# Fitting a nanobody to a bacterial glutathione S-transferase domain protein

How does a binder hold a surface that mixes oily rings with polar groups? The site on this bacterial glutathione S-transferase domain protein sets phenylalanines among charged side chains and exposed backbone. Covering the rings frees them from water, but any polar group buried along the way needs a new partner.

Target sequence: MIILHIAKRKDWEDGLEKGEYSPRSLSFEGFIHCSTAEQIINIANANFKNEKGLVLLCIDSSKVKAEIHFEKGGREYYPHIYGPLNLDAVVKTCEFEPGLDGNFSLPAGVEELVRLFK

Starting nanobody (VHH): QVQLVESGGGSVQAGGSLRLSCAASGYTLSTANIGWFRQAPGKEREGVAALDASGGRTYYADSVKGRFTVSLDNAKNTVYLQMNSLKPEDTALYYCAASGRRGGYLTSEGRYDYWGQGTQVTVSA

Computed backbone of the complex, before any changes:
């Protein structure tokens, strides 16, 4: 299935150079934060409002080498990747910029990608 | 009206210690997520420590683990960052930030509703 991650562009570019993606949340919180397509916009608006320089990573969860645990965050369960992200699990990246009101919308093509990997 | 006021910054030699304070008014820290961030000249601001006050959990960047400790004094509505074994690389403007929202994303600046003005920490070799 497709799971989604909001990355800082600089962290993603650093991962491309190094051959694996290890955002600060991995060392800080112990895992990489992910969301389903149904969850990601609420997460973006709550945690990344007005934040520029973001990239949305579309991840094929079946290709992720690290463990994935669905864990409770508030009222819902979210996918968490417990280790560095191997780059070949990332099947699409999208520019992810807030609108004028500081809120986000799902980039074009993401819904179709999620359906194809169902 | 919410204010967060940092204090306790200053200059110290490498290996020394400082304790930063962040006093809150108009906002209760005991049910908040509190983050400590720092920004060195020419670098992006980065999260260095965080406290989930209601859950009693603390979080640290790898670069400061074992050296920095975050704590909360509920009676004074003040969060502390104890910084030991300081290195020149720790030189930065340090900010505290607070959010009442639950959950993670503790290194994302956009989740924090309130920010202090910052206190300078300078560590000389």
């Amino acid at each position: 299935m497709i799971i989604l991650h909001i990355a800082k562009r600089k962290d993603w570019e650093d991962g491309l150079e190094k051959g694996e993606y290890s955002p600060r949340s991995l060392s800080f919180e112990g895992f990489i934060h992910c969301s389903t397509a149904e969850q990601i916009i609420n997460i973006a608006n709550a945690n990344f409002k007005n934040e520029k320089g973001l990239v949305l990573l579309c991840i094929d969860s079946s290709k992720v080498k690290a463990e994935i645990h669905f864990e409770k965050g508030g009222r819902e369960y979210y996918p968490h990747i417990y280790g560095p992200l191997n780059l070949d699990a990332v099947v699409k990246t999208c520019e992810f910029e807030p609108g004028l009101d500081g809120n986000f919308s799902l980039p074009a093509g993401v819904e179709e990608l999620v359906r194809l990997f169902k | 009206q919410v204010q967060l006021v940092e204090s306790g910054g200053g200059s110290v030699q490498a290996g020394g210690s400082l304790r930063l304070s962040c006093a809150a008014s108009g906002y209760t820290l005991s049910t908040a997520n509190i983050g400590w961030f720092r920004q060195a000249p020419g670098k992006e601001r980065e999260g260095v420590a965080a406290l989930d006050a209601s859950g009693g959990r603390t979080y640290y960047a790898d670069s400061v683990k074992g050296r920095f400790t975050v704590s909360l004094d509920n009676a004074k509505n003040t969060v502390y960052l104890q910084m030991n074994s300081l290195k020149p690389e720790d030189t930065a403007l340090y900010y505290c930030a607070a959010s009442g929202r639950r959950g993670g994303y503790l290194t994302s600046e956009g989740r924090y509703d309130y920010w202090g003005q910052g206190t300078q920490v300078t560590v000389s070799a």

Numbering runs sequentially along each chain, with no antibody scheme applied. All structures and binding changes here are computational predictions, not experimental observations.

At the start, the binder's CDR2 residues A50 and Y59, framework A61, and CDR3 residues L106 and T107 gather around the target's helical F28. More of CDR3 reaches the target's A46, N47 and F48. Each design modifies the best design so far and is compared with it.

## 1. S108D

Changing the binder's S108 to aspartate makes predicted affinity fall sharply. This CDR3 serine lies against the target's F48, and the variant has no reliable bound arrangement. A negative charge is probably unwelcome beside that ring and the target's nearby E51.

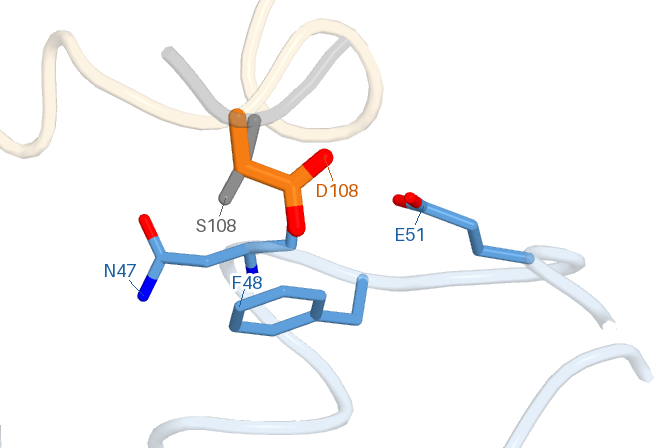
S108D overlaid on the earlier pose near target N47, F48 and E51, with the old side chain gray, the new one orange and target residues blue. The close-ups each come from a single predicted structure, whose polar contacts are dashed; some don't hold up in repeat predictions, and the text doesn't count them.

## 2. Y105W

Y105W, in CDR3, is predicted to diminish binding. Tryptophan keeps tyrosine's contacts with the target's H33, I43, N47 and F48 and makes backbone hydrogen bonds with E29 and H33. However, the binder's R101 lets go of target A46, and its R111 loses a hydrogen bond to target N47. The larger ring may fit at its neighbors' expense.

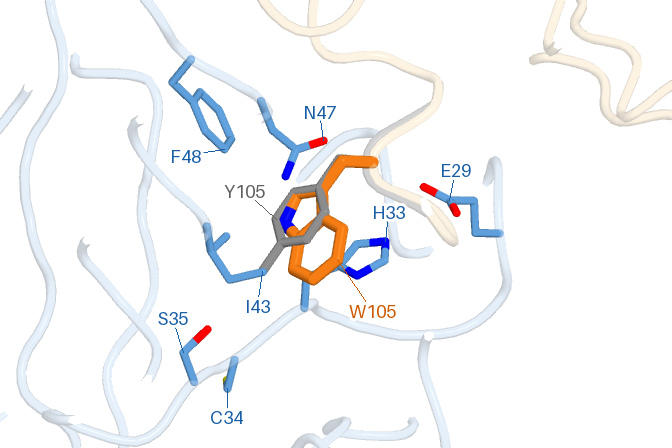
Y105W beside target E29, H33, I43, N47 and F48.

## 3. T107V

With T107V, the predicted effect is negative. Valine swaps threonine's hydroxyl for a methyl and still touches the target's F28, but the salt bridge from binder framework E46 to target R24 disappears. Similar shape is apparently not enough, and the hydroxyl may help position the loop.

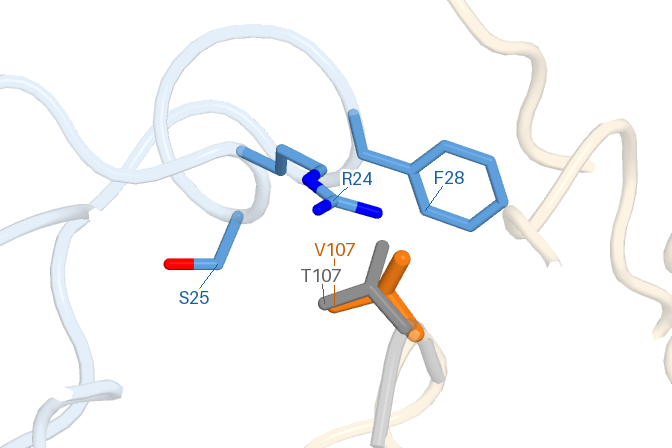
T107V near target R24, S25 and F28.

## 4. R101M, Y105T and E109N

The CDR3 combination R101M, Y105T and E109N badly underperforms in silico, with no dependable pose. Methionine cannot supply arginine's hydrogen bond to the target's A46 backbone, and threonine lacks tyrosine's broad ring. The binder's E109 only grazes target E51, but this design cannot separate the three effects.

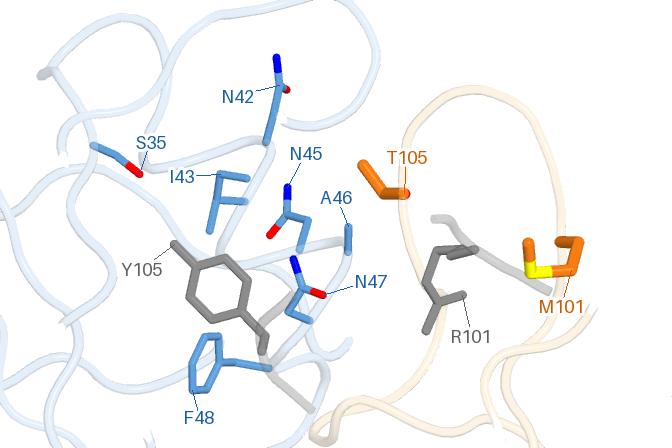
Y105T and R101M overlaid on the earlier pose near target I43, A46, N47 and F48.

## 5. Y105S

Y105S alone is predicted to impair binding severely, and the model finds no convincing complex. Serine retains a hydroxyl but cannot span the target's H33, I43, N47 and F48, suggesting that tyrosine's ring and reach matter.

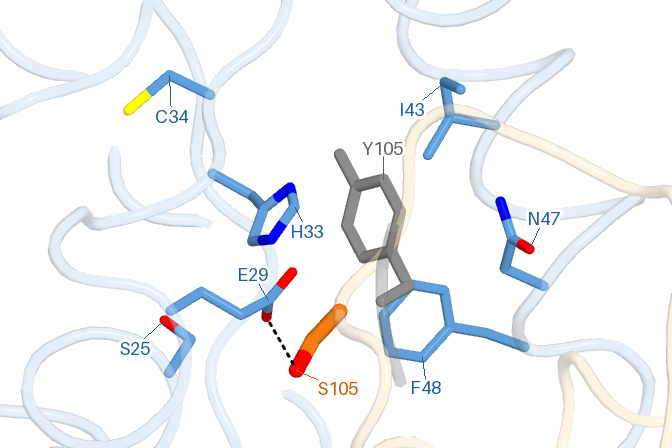
Y105S near target H33, I43, N47 and F48.

## 6. L106I

Predicted affinity falls with L106I. Both isomers rest against the target's F28 and E29, but only leucine makes the backbone hydrogen bond to E29. Isoleucine branches closer to the main chain, which may disturb that bond's geometry.

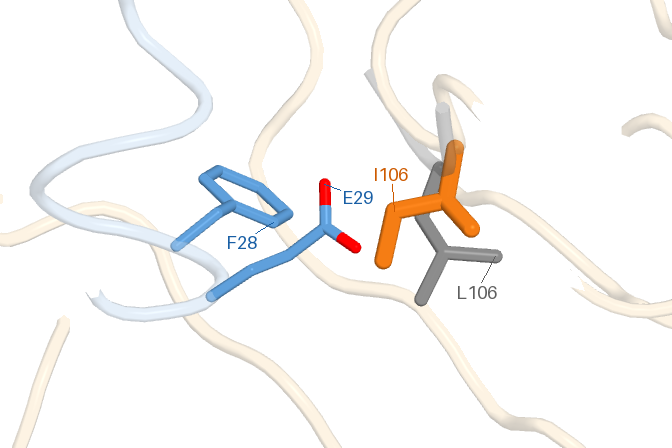
L106I against target F28 and E29.

## 7. R101Y

R101Y underperforms in silico. Arginine touches the target's A46 and hydrogen-bonds to its backbone, whereas tyrosine finds no lasting partner. The binder's R102 takes over that bond, but its R111 loses one to target N47. A flexible, positive side chain seems better suited here.

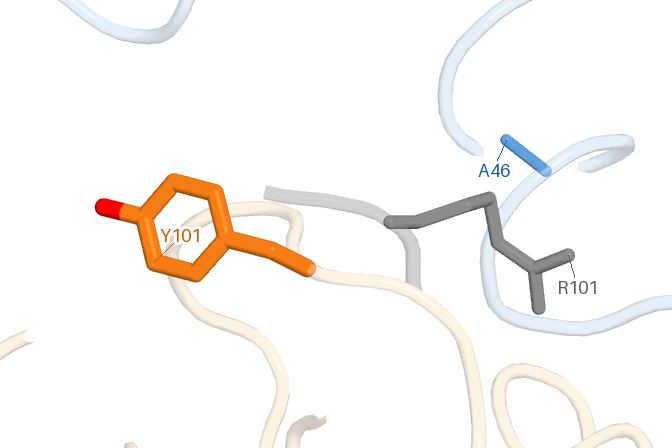
R101Y beside target A46.

## 8. G104L, T107S and G110N

Together, G104L, T107S and G110N have a strongly negative predicted effect, leaving the pose uncertain. Both CDR3 glycines only skim the target, so added side chains could crowd the interface or restrict the loop. Serine also removes a methyl beside target F28. Any of these could contribute.

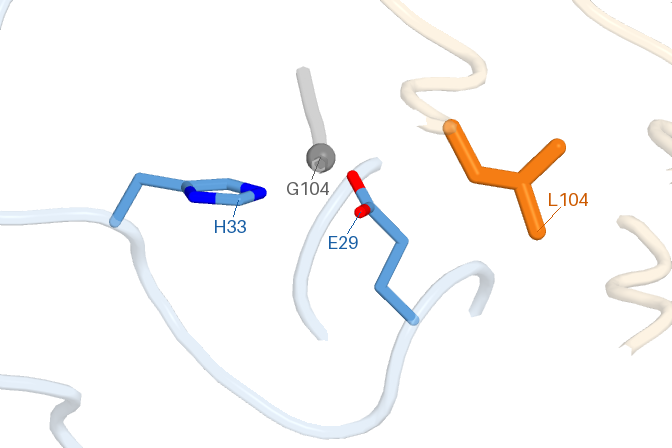
G104L overlaid on the earlier pose near target E29 and H33.

## 9. R111Y

R111Y is predicted to boost binding. This CDR3 position keeps its backbone-to-backbone hydrogen bond and its packing with the target's N47, while giving up arginine's additional hydrogen bond. Elsewhere, binder framework E44 gains a salt bridge to target K10, and binder R101 stops packing against A46. The ring may settle the loop, though the contacts do not fully explain the gain. This becomes the best design so far.

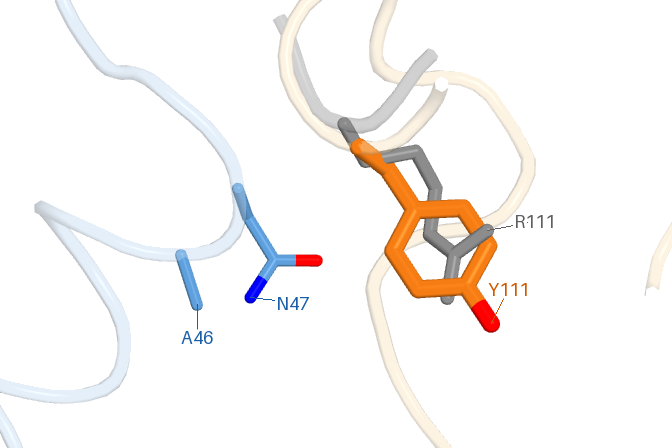
R111Y beside target A46 and N47.

## 10. T107G, G110P and Y111R

Predicted affinity falls steeply with T107G, G110P and Y111R, and no trustworthy pose emerges. The changes remove a side chain from beside target F28, stiffen the backbone near target N47, and undo the previous gain. Their individual shares are unresolved here.

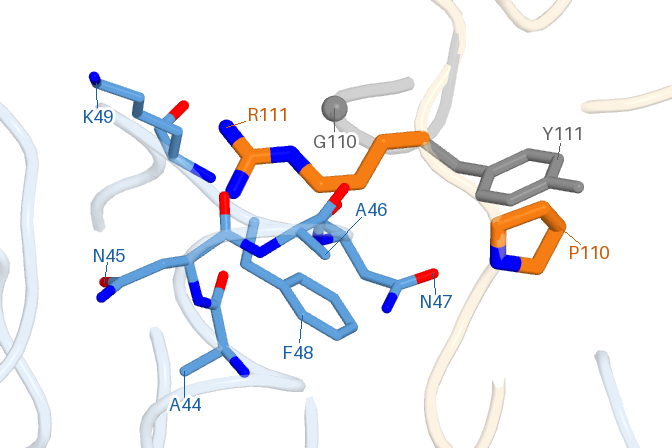
Y111R and G110P overlaid on the earlier pose near target A46, N47, F48 and K49.

## 11. T107G

T107G by itself is predicted to diminish binding greatly. Glycine hardly reaches the target's F28, and the losses spread: binder Y105 loses a hydrogen bond to H33, S108 leaves F48, and Y111 loses its backbone bond to N47. Threonine appears to brace the whole loop.

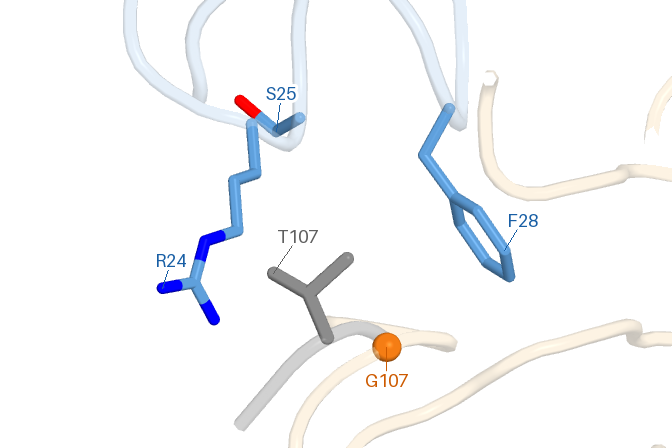
T107G near target R24, S25 and F28.

## 12. G104K, Y105F and S108I

Combining G104K, Y105F and S108I is predicted to impair binding heavily, with no clear placement. In the best design so far, binder Y105 hydrogen-bonds to the target's H33 backbone and S108 to its N47 backbone. Both hydroxyls vanish while bulk arrives at binder positions 104 and 108, so several causes are plausible.

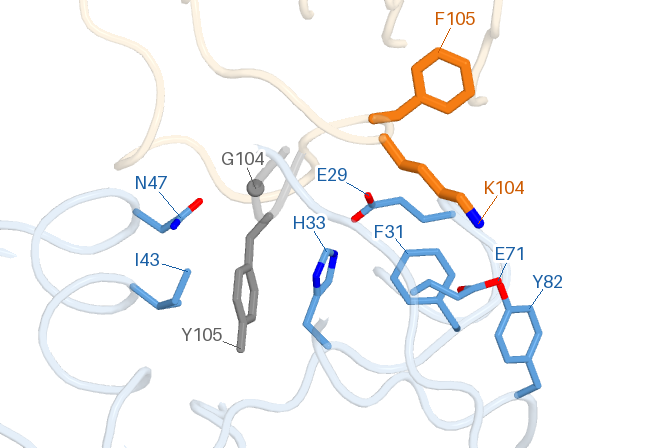
Y105F and G104K overlaid on the earlier pose near target E29, H33, I43 and N47.

## 13. R101Y, S108T and Y111F

The predicted effect of R101Y, S108T and Y111F is negative. Tyrosine again loses the target's A46, threonine keeps F48 but drops the hydrogen bond to N47, and phenylalanine scarcely meets N47. Binder Y105 and framework K65 also lose hydrogen bonds. The interface seems to loosen broadly, with no single cause isolated.

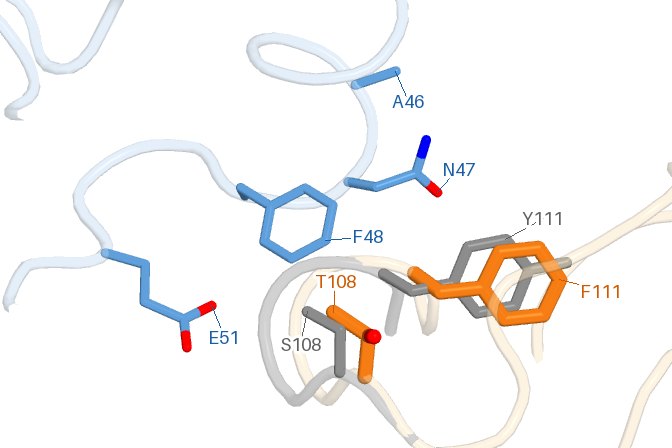
S108T and Y111F near target A46, N47, F48 and E51.

## 14. Y105T

On its own, Y105T underperforms by a wide margin in silico and yields no credible complex. Like serine, threonine is probably too short to cover the target's H33, I43, N47 and F48 or to reach the H33 backbone.

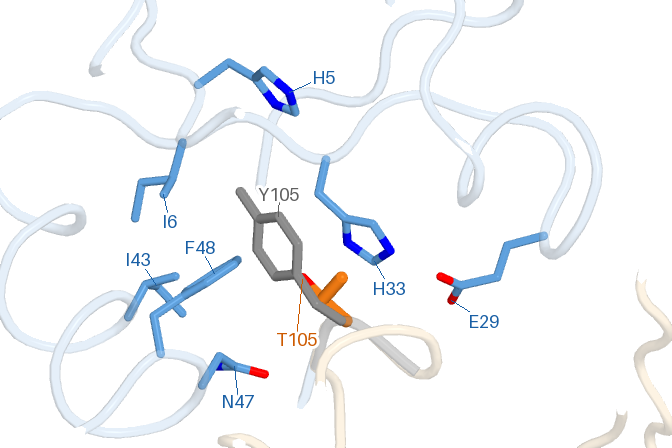
Y105T near target H33, I43, N47 and F48.

## 15. Y59N, G104D and Y105R

With Y59N, G104D and Y105R, predicted affinity falls dramatically and the pose is unresolved. The binder loses a CDR2 ring against target F28 and E29, gains an acid near E29, and replaces its central aromatic with a charge. Each is a possible liability.

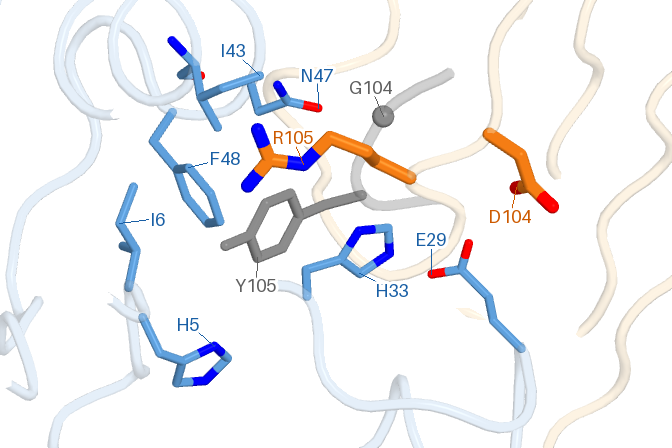
Y105R and G104D overlaid on the earlier pose near target E29, H33, I43 and F48.

## 16. S108P

S108P is predicted to impair binding drastically, leaving no well-defined complex. Serine touches the target's F48 and hydrogen-bonds to its N47 backbone. Proline can donate no hydrogen bond and constrains the main chain, which may distort this part of CDR3.

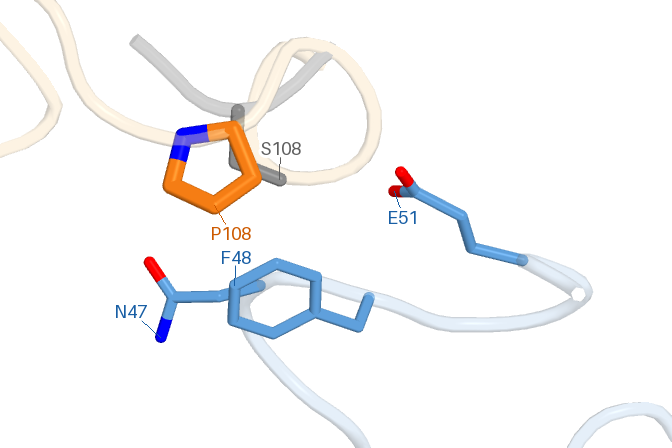
S108P overlaid on the earlier pose near target N47, F48 and E51.

## 17. Y112W

Predicted affinity rises with Y112W. Neither ring at this CDR3 position contacts the target consistently. Binder T107 gains contact with target R24, while binder K65 loses its hydrogen bond to the target's S27 backbone. The benefit is presumably indirect, perhaps through loop support. The change carries forward alongside R111Y.

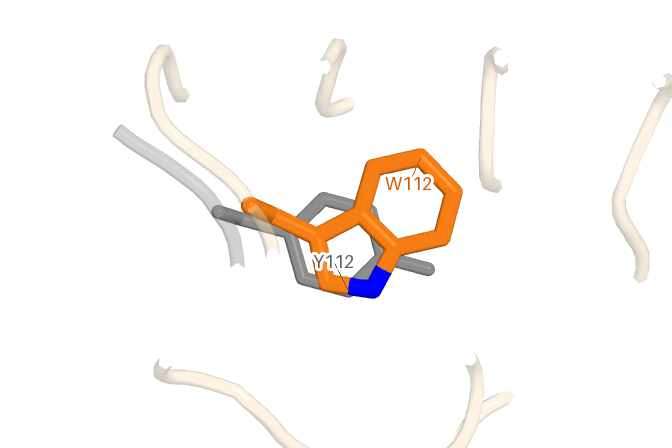
Y112W, with no target residue close enough to draw.

## 18. R101K, S108A and G110R

R101K, S108A and G110R together are predicted to improve binding. Lysine keeps the hydrogen bond to the target's A46 backbone and restores packing there. Alanine still touches F48, without serine's hydrogen bond to N47. Arginine extends across target F48, N50 and E51 and hydrogen-bonds to the K49 backbone, while binder Y105 gains contact with target I6.

Arginine's reach, and its positive charge near E51, offer an appealing explanation, but none of these changes is tested alone. All three are kept.

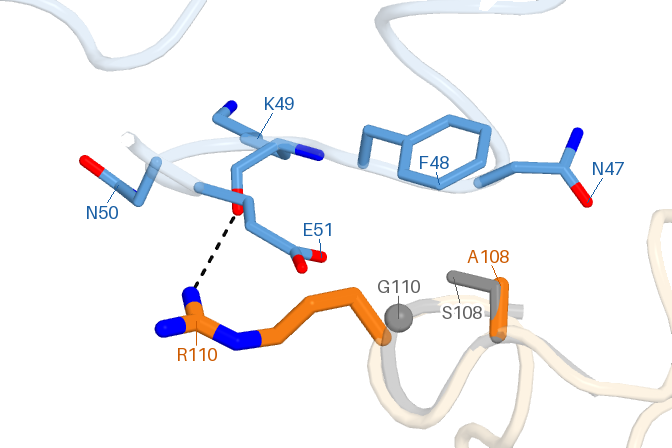
G110R and S108A beside target N47, F48, K49, N50 and E51.

## What this target wants

The best design overall carries R101K, S108A, G110R, R111Y and Y112W, all in CDR3. It far outperforms the starting nanobody in silico, and its interface is modelled with confidence.

Final sequence: QVQLVESGGGSVQAGGSLRLSCAASGYTLSTANIGWFRQAPGKEREGVAALDASGGRTYYADSVKGRFTVSLDNAKNTVYLQMNSLKPEDTALYYCAASGKRGGYLTAERYWDYWGQGTQVTVSA

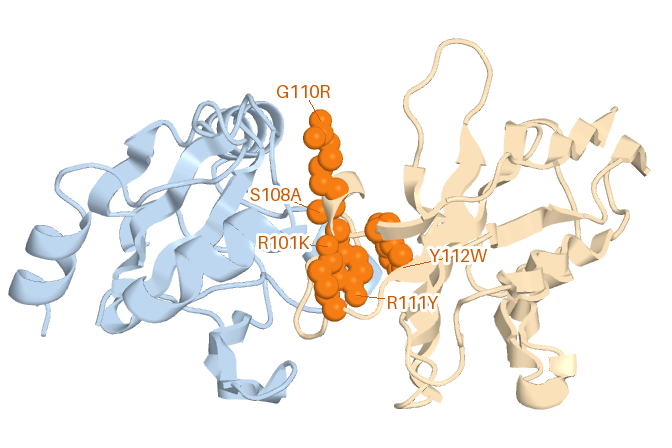
The final complex, with the target pale blue, the binder pale orange and side chains that differ from the start as orange spheres.

The predictions favor tyrosine at binder position 105, covering the target's I6, H33, I43, N47 and F48 while hydrogen-bonding to the backbone. Around target F28, they favor leucine at 106 and threonine at 107, accompanied by CDR2's A50 and Y59.

Along the target's A46 to E51 stretch, the preferred binder has a flexible, positive side chain at 101, a small uncharged one at 108, arginine at 110 and tyrosine at 111. Tryptophan at 112 seems to help from outside the interface.

The predictions argue against shrinking or enlarging binder Y105, even conservative swaps at 106 and 107, glycine at 107, tyrosine at 101, and aspartate or proline at 108. Glycine is the cautious choice at 104, although its replacements appear only in combinations.